Designing a nanobody against a Lactobacillus phage tail protein

The target is a Lactobacillus phage tail protein, or possibly one domain of it: MKQATLKASNVLNRDFTIKDTGANVKILATSLNKIFGATNKLSAEVDKGKDHTWVDYSLVIADQVYSGLVELLHLDKEDAKKLEENMSYSEVFDFYKKMVNDFLQMEVPEVNTLNLDSTENEGEKQDPKEQED

The starting binder is a nanobody (VHH) of 121 residues: QVQLVESGGGLVQAGGSLRLSCAASGFTLGGNFAHWYRQAPGKEREWVAAIFWGDGFTHYADSVKGRFTISRDNAKNTVYLQMNSLKPEDTAVYYCNVIHFRRSGRVRSYWGQGTQVTVSS

The site on the target includes helical residues such as Leu32, Phe36, Thr39, Ser43, Asp47, Trp54 and Tyr57, a short loop at Asp51 to Thr53, and a long, acidic loop running onward from Met106. Both chains are numbered sequentially, without an antibody numbering scheme. Target residues are labelled as such, and all others belong to the binder.

At the start, Phe52, Phe57 and His59 of CDR2 gather around target Phe36. Phe33 of CDR1 and Phe101 of CDR3 both meet target Tyr57, while Ser109 and Trp111 hydrogen-bond to target Asp47. Each trial modifies the best design so far, called the reference, and is compared with it. All structures and binding outcomes here are computer predictions, not measurements.

1. With p.Gly31Asn/p.Arg103Ser, predicted binding is much stronger, and the variant becomes the reference. In CDR1, Gly31 has no stable partner, whereas Asn31 rests against target Asn115. In CDR3, Arg103 only grazes target Trp54, but Ser103 hydrogen-bonds to target Glu120 through both backbone and side chain. The binder shifts, adding hydrogen bonds from Thr28 to target Thr119 and from His100 to target Asp117, and losing the backbone bond from Arg102 to target Trp54. A closer polar fit to the long loop probably explains the gain, though neither substitution can be credited alone.

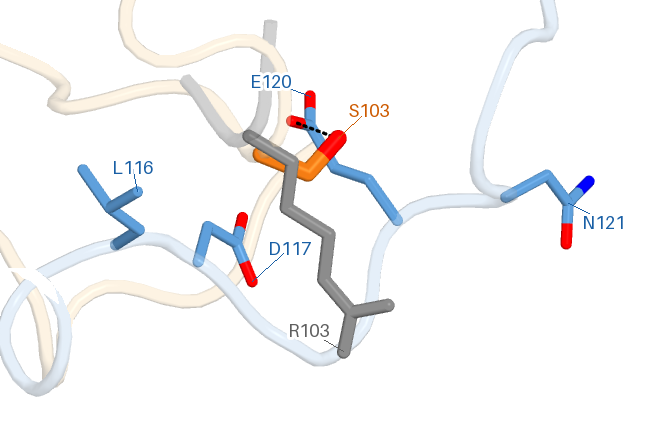
The p.Arg103Ser substitution, with the old side chain in gray, the new one in orange, and target Leu116, Asp117, Glu120 and Asn121 in blue. Each close-up shows one of several predicted models, with close polar atoms joined by dashes; the text follows the consensus of the predictions, so the two can differ.

2. The variant p.Thr28Arg/p.Phe101Ile/p.Ser109Val is a far poorer predicted binder. It has no reliable modelled pose, so any explanation must come from the reference. There, Phe101 lies against target Trp54, Tyr57 and Val111, a hydrophobic group that isoleucine may cover less well than a flat ring. Thr28 and Ser109 hydrogen-bond to target Thr119 and Asp47 respectively, and both replacements remove a hydroxyl.

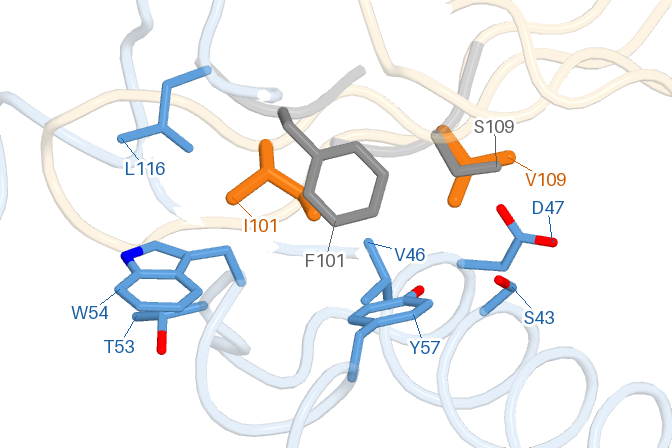
The p.Phe101Ile/p.Ser109Val substitutions beside target Ser43, Asp47, Trp54 and Tyr57.

3. Introducing p.Phe52Tyr/p.Phe101Gln is expected to reduce affinity sharply, and the binder cannot be placed with confidence. In the reference, Phe52 sits along target Pro109, Glu110 and Val111, where an added hydroxyl might be hard to accommodate. Glutamine at 101 would put a polar amide against target Trp54 and Tyr57. Either change could be responsible.

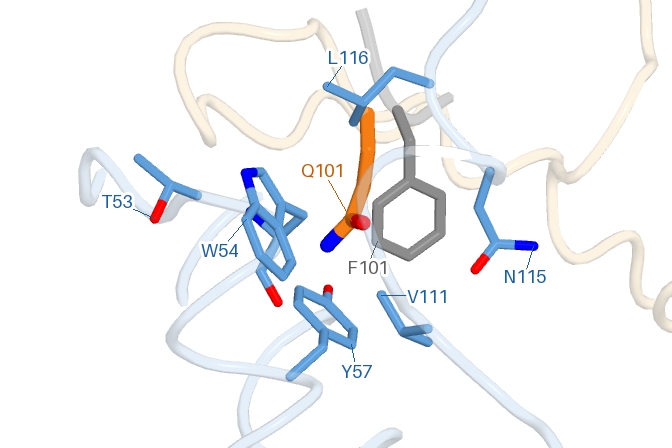
The p.Phe101Gln substitution among target Thr53, Trp54, Tyr57 and Val111.

4. For p.Thr28Lys/p.Arg108Asp, predicted binding is much weaker, with no dependable structure for the complex. Arg108 of CDR3 forms salt bridges with target Asp51 and Asp127 in the reference, so aspartate would probably turn attraction into repulsion. Lysine at 28 may also disrupt the hydrogen bond to target Thr119.

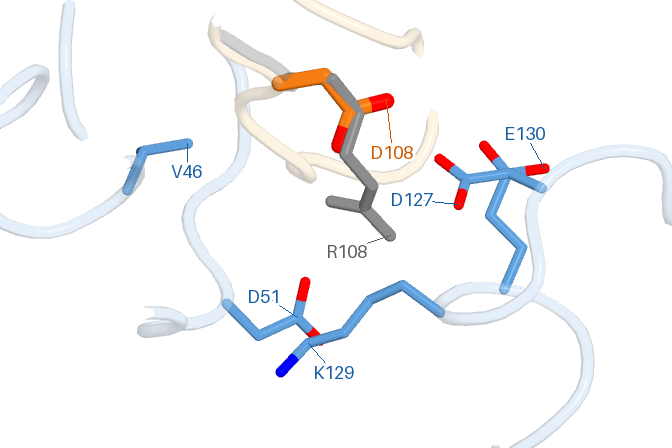
The p.Arg108Asp substitution with target Asp51, Asp127, Lys129 and Glu130.

5. The pair p.Phe27Leu/p.Arg108Glu gives a much poorer predicted binder whose placement is uncertain. Phe27 of CDR1 only brushes target Asp117 in the reference, which makes the charge reversal near target Asp51 and Asp127 the likelier cause. An effect of Leu27 on the shape of CDR1 cannot be excluded.

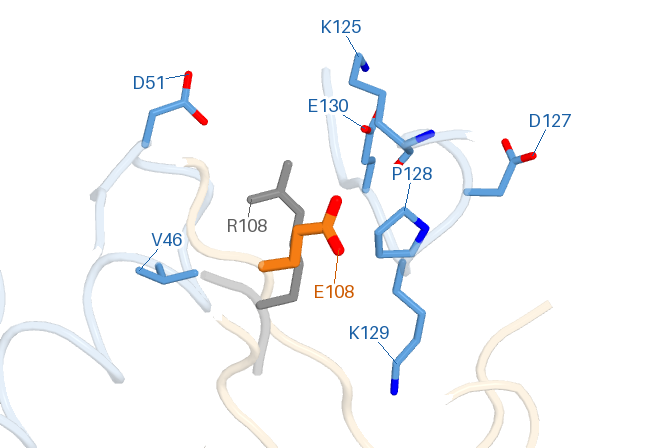
The p.Arg108Glu substitution with target Asp51, Lys125, Asp127 and Glu130.

6. Predicted binding with p.Gly56Asn/p.Phe57Ser is weaker. In CDR2, Asn56 turns a marginal contact with target Glu107 into packing and a backbone hydrogen bond. Ser57 still touches target Glu107 but lacks the phenylalanine's contact with target Pro109, and Thr28 loses its bond to target Thr119. The new hydrogen bond apparently does not repay these losses, and the reference stands.

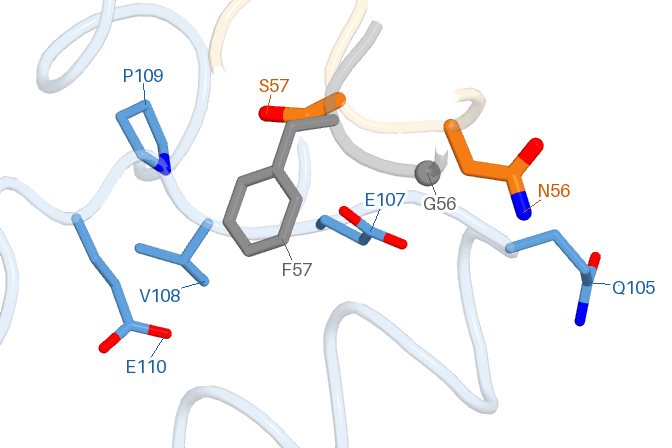
The p.Gly56Asn/p.Phe57Ser substitutions along target Glu107, Val108, Pro109 and Glu110.

7. Together, p.Phe52Leu/p.Ser103Gly/p.Ser104Pro are expected to reduce affinity greatly. No trustworthy pose emerges. Leucine removes the ring that meets target Pro109 to Val111, and glycine removes the hydroxyl that bonds to target Glu120. Ser104 has no lasting contact to lose, but a flexible glycine beside a constrained proline could reshape CDR3.

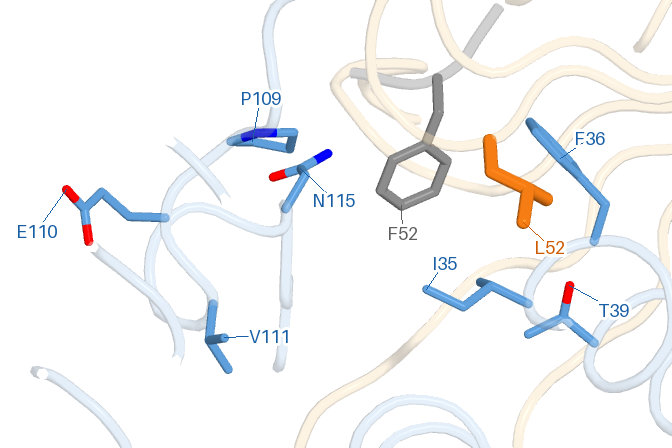
The p.Phe52Leu substitution near target Phe36, Thr39, Pro109 and Val111.

8. With p.Phe101His/p.Arg106Lys/p.Arg108Lys, predicted binding is far weaker and the arrangement of the complex is unresolved. Histidine keeps a ring at 101, but a smaller, more polar one that may suit target Trp54, Tyr57 and Val111 poorly. In the reference, both arginines pair with target Asp51, and Arg108 also with target Asp127. Lysine preserves their charge without the broad hydrogen-bonding guanidinium group, so apparently conservative changes may still alter the fit.

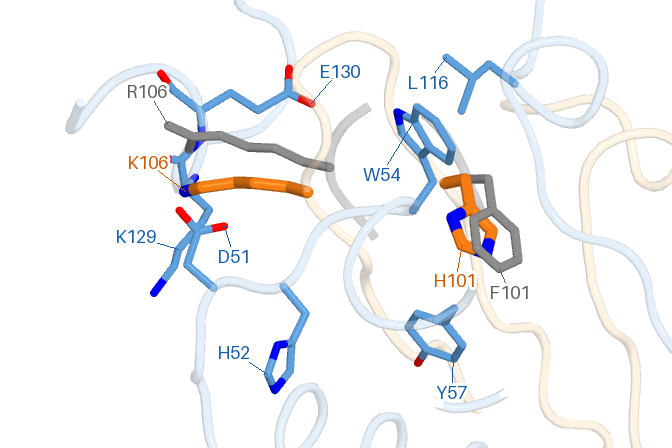
The p.Phe101His/p.Arg106Lys substitutions beside target Asp51, His52, Trp54 and Tyr57.

9. The variant p.Gly54Ser/p.Asp55Ser is a better predicted binder and takes over as the reference. Neither original CDR2 residue has a persistent contact. Ser55 now hydrogen-bonds to the backbone of target Val108 and lies against target Glu110, which Ser54 touches lightly. Removing a negative charge may let CDR2 approach this acidic loop. As the pose shifts, His35 reaches target Phe36, Phe33 reaches target Val111, and Asn31 bonds to the backbone of target Asn112. In exchange, Thr28 leaves target Thr119, and Ser103 loses its backbone bond to target Glu120.

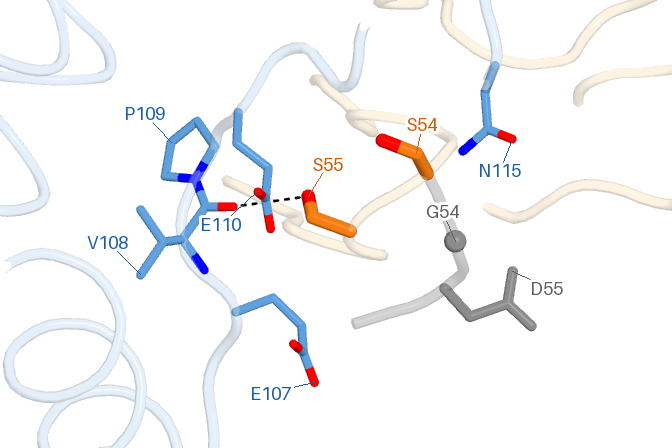
The p.Gly54Ser/p.Asp55Ser substitutions with target Val108, Pro109, Glu110 and Asn115.

10. Combining p.His35Trp/p.Phe57Arg makes predicted binding much weaker and leaves no credible pose. In the current reference, Phe57 contacts target Leu32, Phe36, Met106, Glu107 and Pro109. This mostly nonpolar surface is probably a poor home for arginine, despite the glutamate. Tryptophan at 35 in CDR1 may also crowd target Phe36, which histidine already touches.

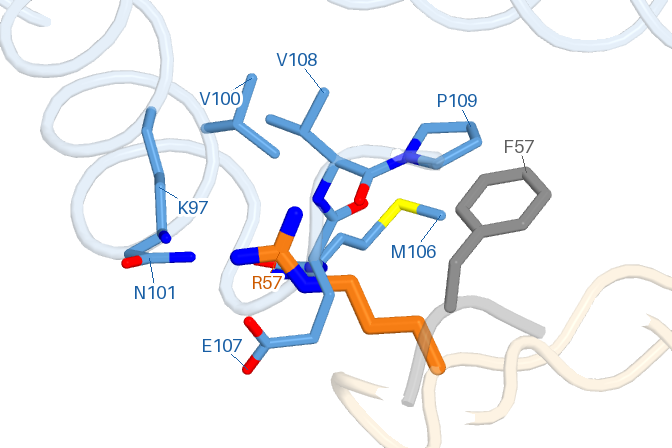
The p.Phe57Arg substitution near target Met106, Glu107, Val108 and Pro109.

11. The design carrying p.Phe52Leu/p.Ser103Glu is a far poorer predicted binder, and its position on the target is uncertain. In the reference, Phe52 now rests on target Phe36, Thr39 and Pro109, a fit that branched leucine may not reproduce. Ser103 hydrogen-bonds to the backbone of target Asp117, and glutamate would bring extra length and negative charge to that acidic stretch.

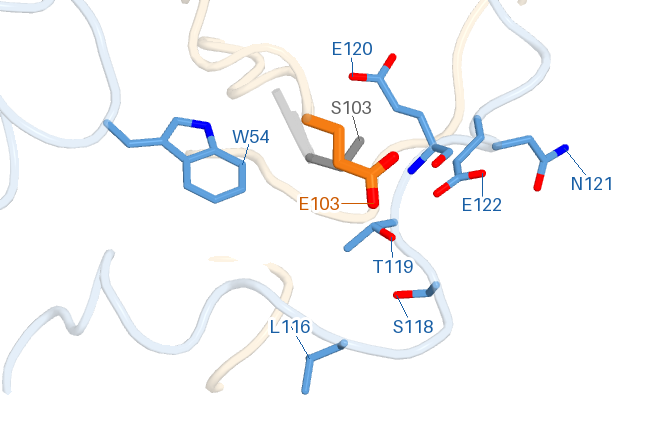
The p.Ser103Glu substitution with target Ser118, Thr119, Glu120 and Glu122.

12. The set p.Phe33Ile/p.Trp53Phe/p.Arg102Leu is expected to enhance affinity and is carried forward. Ile33 keeps the contact with target Tyr57 but gives up target Thr39 and Val111. Position 53 has no regular partner before or after. Leu102 merely skims target Leu116, Asp117 and Thr119, whereas Arg102 forms a salt bridge with target Glu122. Ser54 gains a hydrogen bond to target Asn112, but Asn31 parts from target Asn115 and Arg108 loses its salt bridge to target Asp51. The contacts do not explain this improvement.

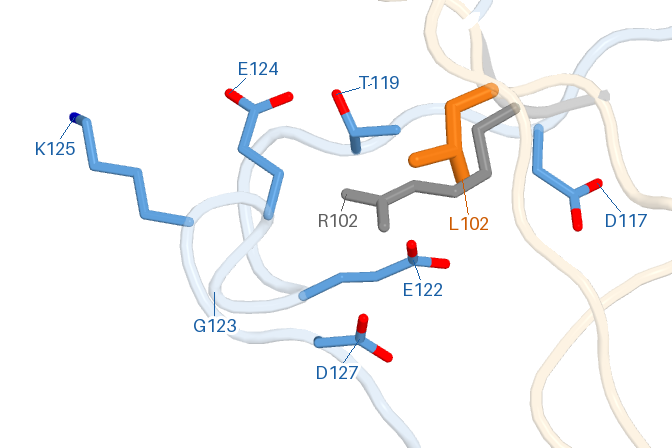
The p.Arg102Leu substitution beside target Asp117, Thr119, Glu122 and Glu124.

13. After p.Ile33Trp/p.Phe101His/p.Arg106Asn, predicted binding is much weaker, and no pose can be trusted. Ile33 and Phe101 share target Tyr57 in the reference, so enlarging one while making the other more polar could disturb their joint packing. Neutral asparagine also cannot keep the salt bridge from position 106 to target Asp51.

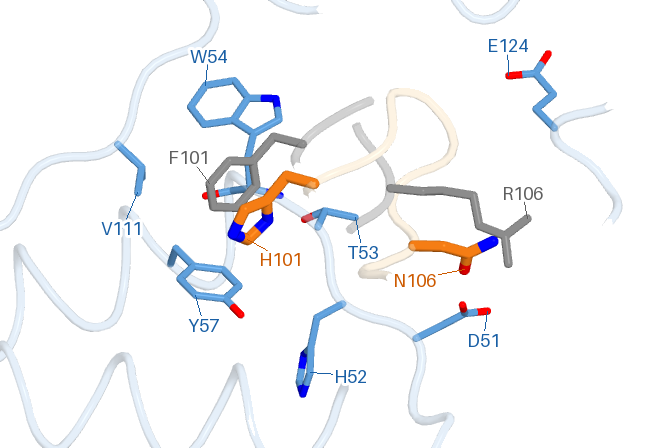
The p.Phe101His/p.Arg106Asn substitutions with target Asp51, Trp54, Tyr57 and Val111.

14. For p.Asn32Asp/p.Ser103Pro, predicted binding is stronger, giving a new reference. Asn32 of CDR1 has no steady partner, while Asp32 hydrogen-bonds to target Asn115. Asn31 trades its bond to target Asn112 for a backbone bond to target Asn115 and contact with target Thr113, and Ile33 reaches target Val111. Pro103 loses the serine's backbone bond to target Asp117 and makes only glancing contacts. The gain may come from the closer fit of CDR1, from proline restraining CDR3, or from both.

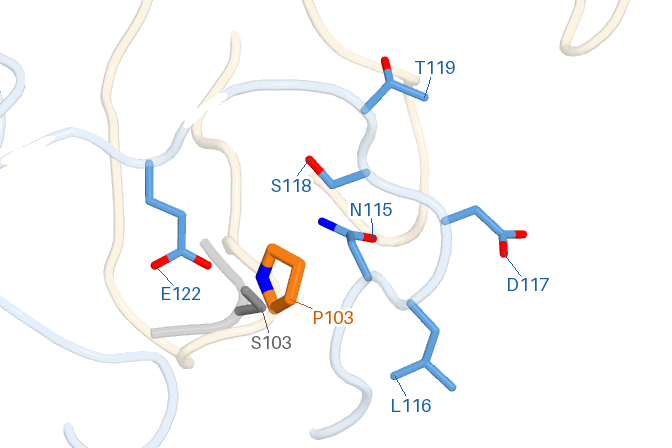
The p.Ser103Pro substitution near target Asn115, Leu116, Asp117 and Ser118.

15. With p.Gly30Phe/p.Asn97Tyr, predicted binding is essentially unchanged, so the reference is kept. Both original residues make only faint contact. Phe30 in CDR1 now leans on target Leu116, and Tyr97 in CDR3 meets target Asp47 and bonds to the backbone of target Ser43. Asn31 regains its bond to target Asn112, but both it and Asp32 lose theirs to target Asn115. The gains and losses appear to cancel.

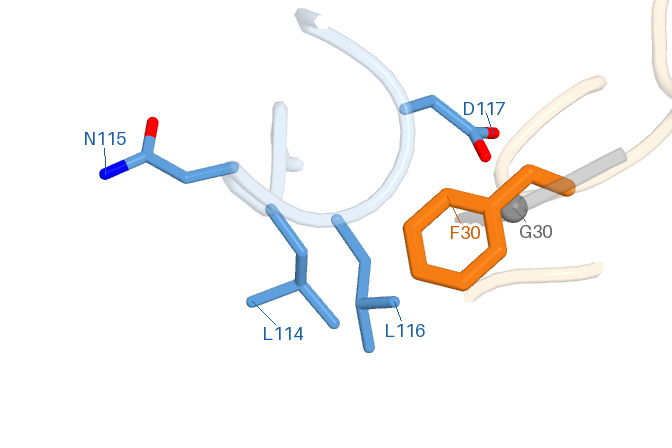
The p.Gly30Phe substitution beside target Leu114, Asn115, Leu116 and Asp117.

16. The pair p.Phe52Lys/p.His59Val is expected to reduce affinity severely, and the complex cannot be modelled reliably. Lysine would put a charge where Phe52 nestles among target Phe36, Thr39, Pro109 and Val111. Valine may be too short to replace His59 against target Phe36, so both substitutions plausibly weaken the same patch.

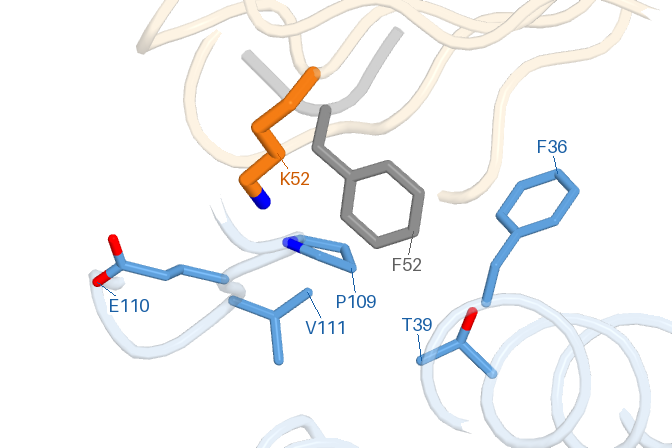
The p.Phe52Lys substitution among target Phe36, Thr39, Pro109 and Val111.

17. The variant p.Ser55Tyr/p.Phe57Ile is a much poorer predicted binder. Tyr55 loses the serine's bond to the backbone of target Val108 and finds no stable alternative. Ile57 retains target Phe36 and Glu107 to Pro109 but no longer reaches target Leu32 or Met106. The binder moves, and Asn31 and Asp32 lose their bonds to target Asn115, suggesting that a poor fit in CDR2 can spread to CDR1.

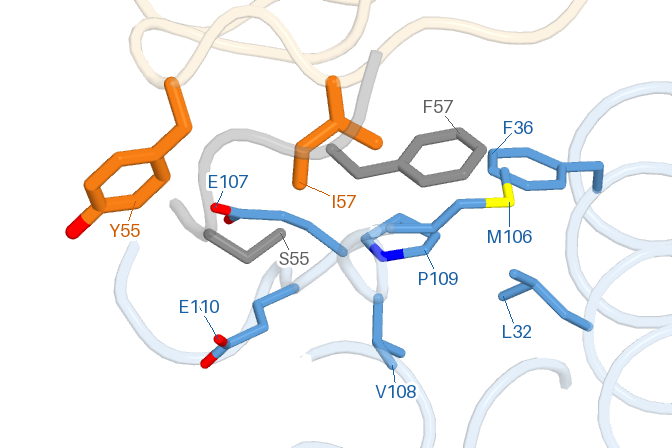
The p.Ser55Tyr/p.Phe57Ile substitutions with target Leu32, Phe36, Met106, Val108 and Glu110.

The best design overall is the reference from trial 14: QVQLVESGGGLVQAGGSLRLSCAASGFTLGNDIAHWYRQAPGKEREWVAAIFFSSGFTHYADSVKGRFTISRDNAKNTVYLQMNSLKPEDTAVYYCNVIHFLPSGRVRSYWGQGTQVTVSS

Relative to the start, it carries p.Gly31Asn/p.Asn32Asp/p.Phe33Ile/p.Trp53Phe/p.Gly54Ser/p.Asp55Ser/p.Arg102Leu/p.Arg103Pro. Its predicted binding is much stronger, and its interface is modelled with confidence.

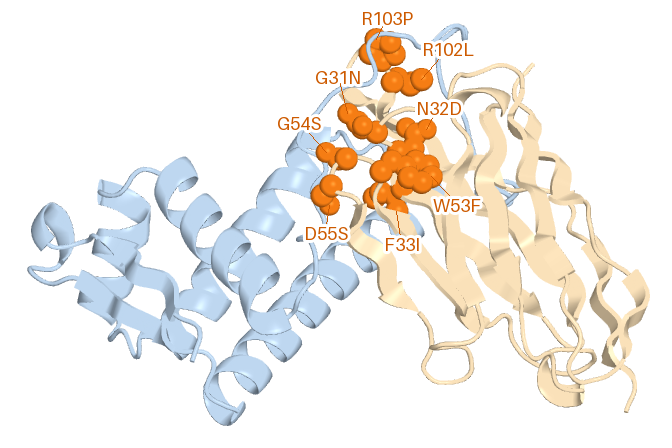
The whole final complex, with the target in pale blue, the binder in pale orange, and side chains that differ from the start as orange spheres.

Every trial combines substitutions, so preferences at single positions remain inferences. The predictions favor an aromatic core: Phe52 and Phe57 against target Phe36 and Pro109, and Phe101 against target Trp54, Tyr57 and Val111. Every variant that replaces one of these phenylalanines fares worse, even with another ring or an aliphatic side chain. His35, Trp47 and His59 add to the packing around target Phe36, and isoleucine is accommodated at 33.

Around this core, the predictions favor compact polar residues that meet the target's long loop, notably Ser55 at the backbone of target Val108, and Asn31 and Asp32 at target Asn115. The best design also keeps backbone bonds from Gly105 and Val107 to target Trp54 and His52, and the donors Ser109 and Trp111 at target Asp47. The acidic target does not call for positive charge everywhere: Arg106 ends up paired with target Glu122, but leucine and proline can replace the arginines at 102 and 103.

The predictions argue against charged or polar replacements for the core phenylalanines and, more tentatively, against tryptophan at 33 or 35 and tyrosine at 55. They also disfavor variants with an acidic residue at 108, although Arg108 is not among the final contacts. Above all, they favor keeping the aromatic core intact while adding polar contacts at its edges.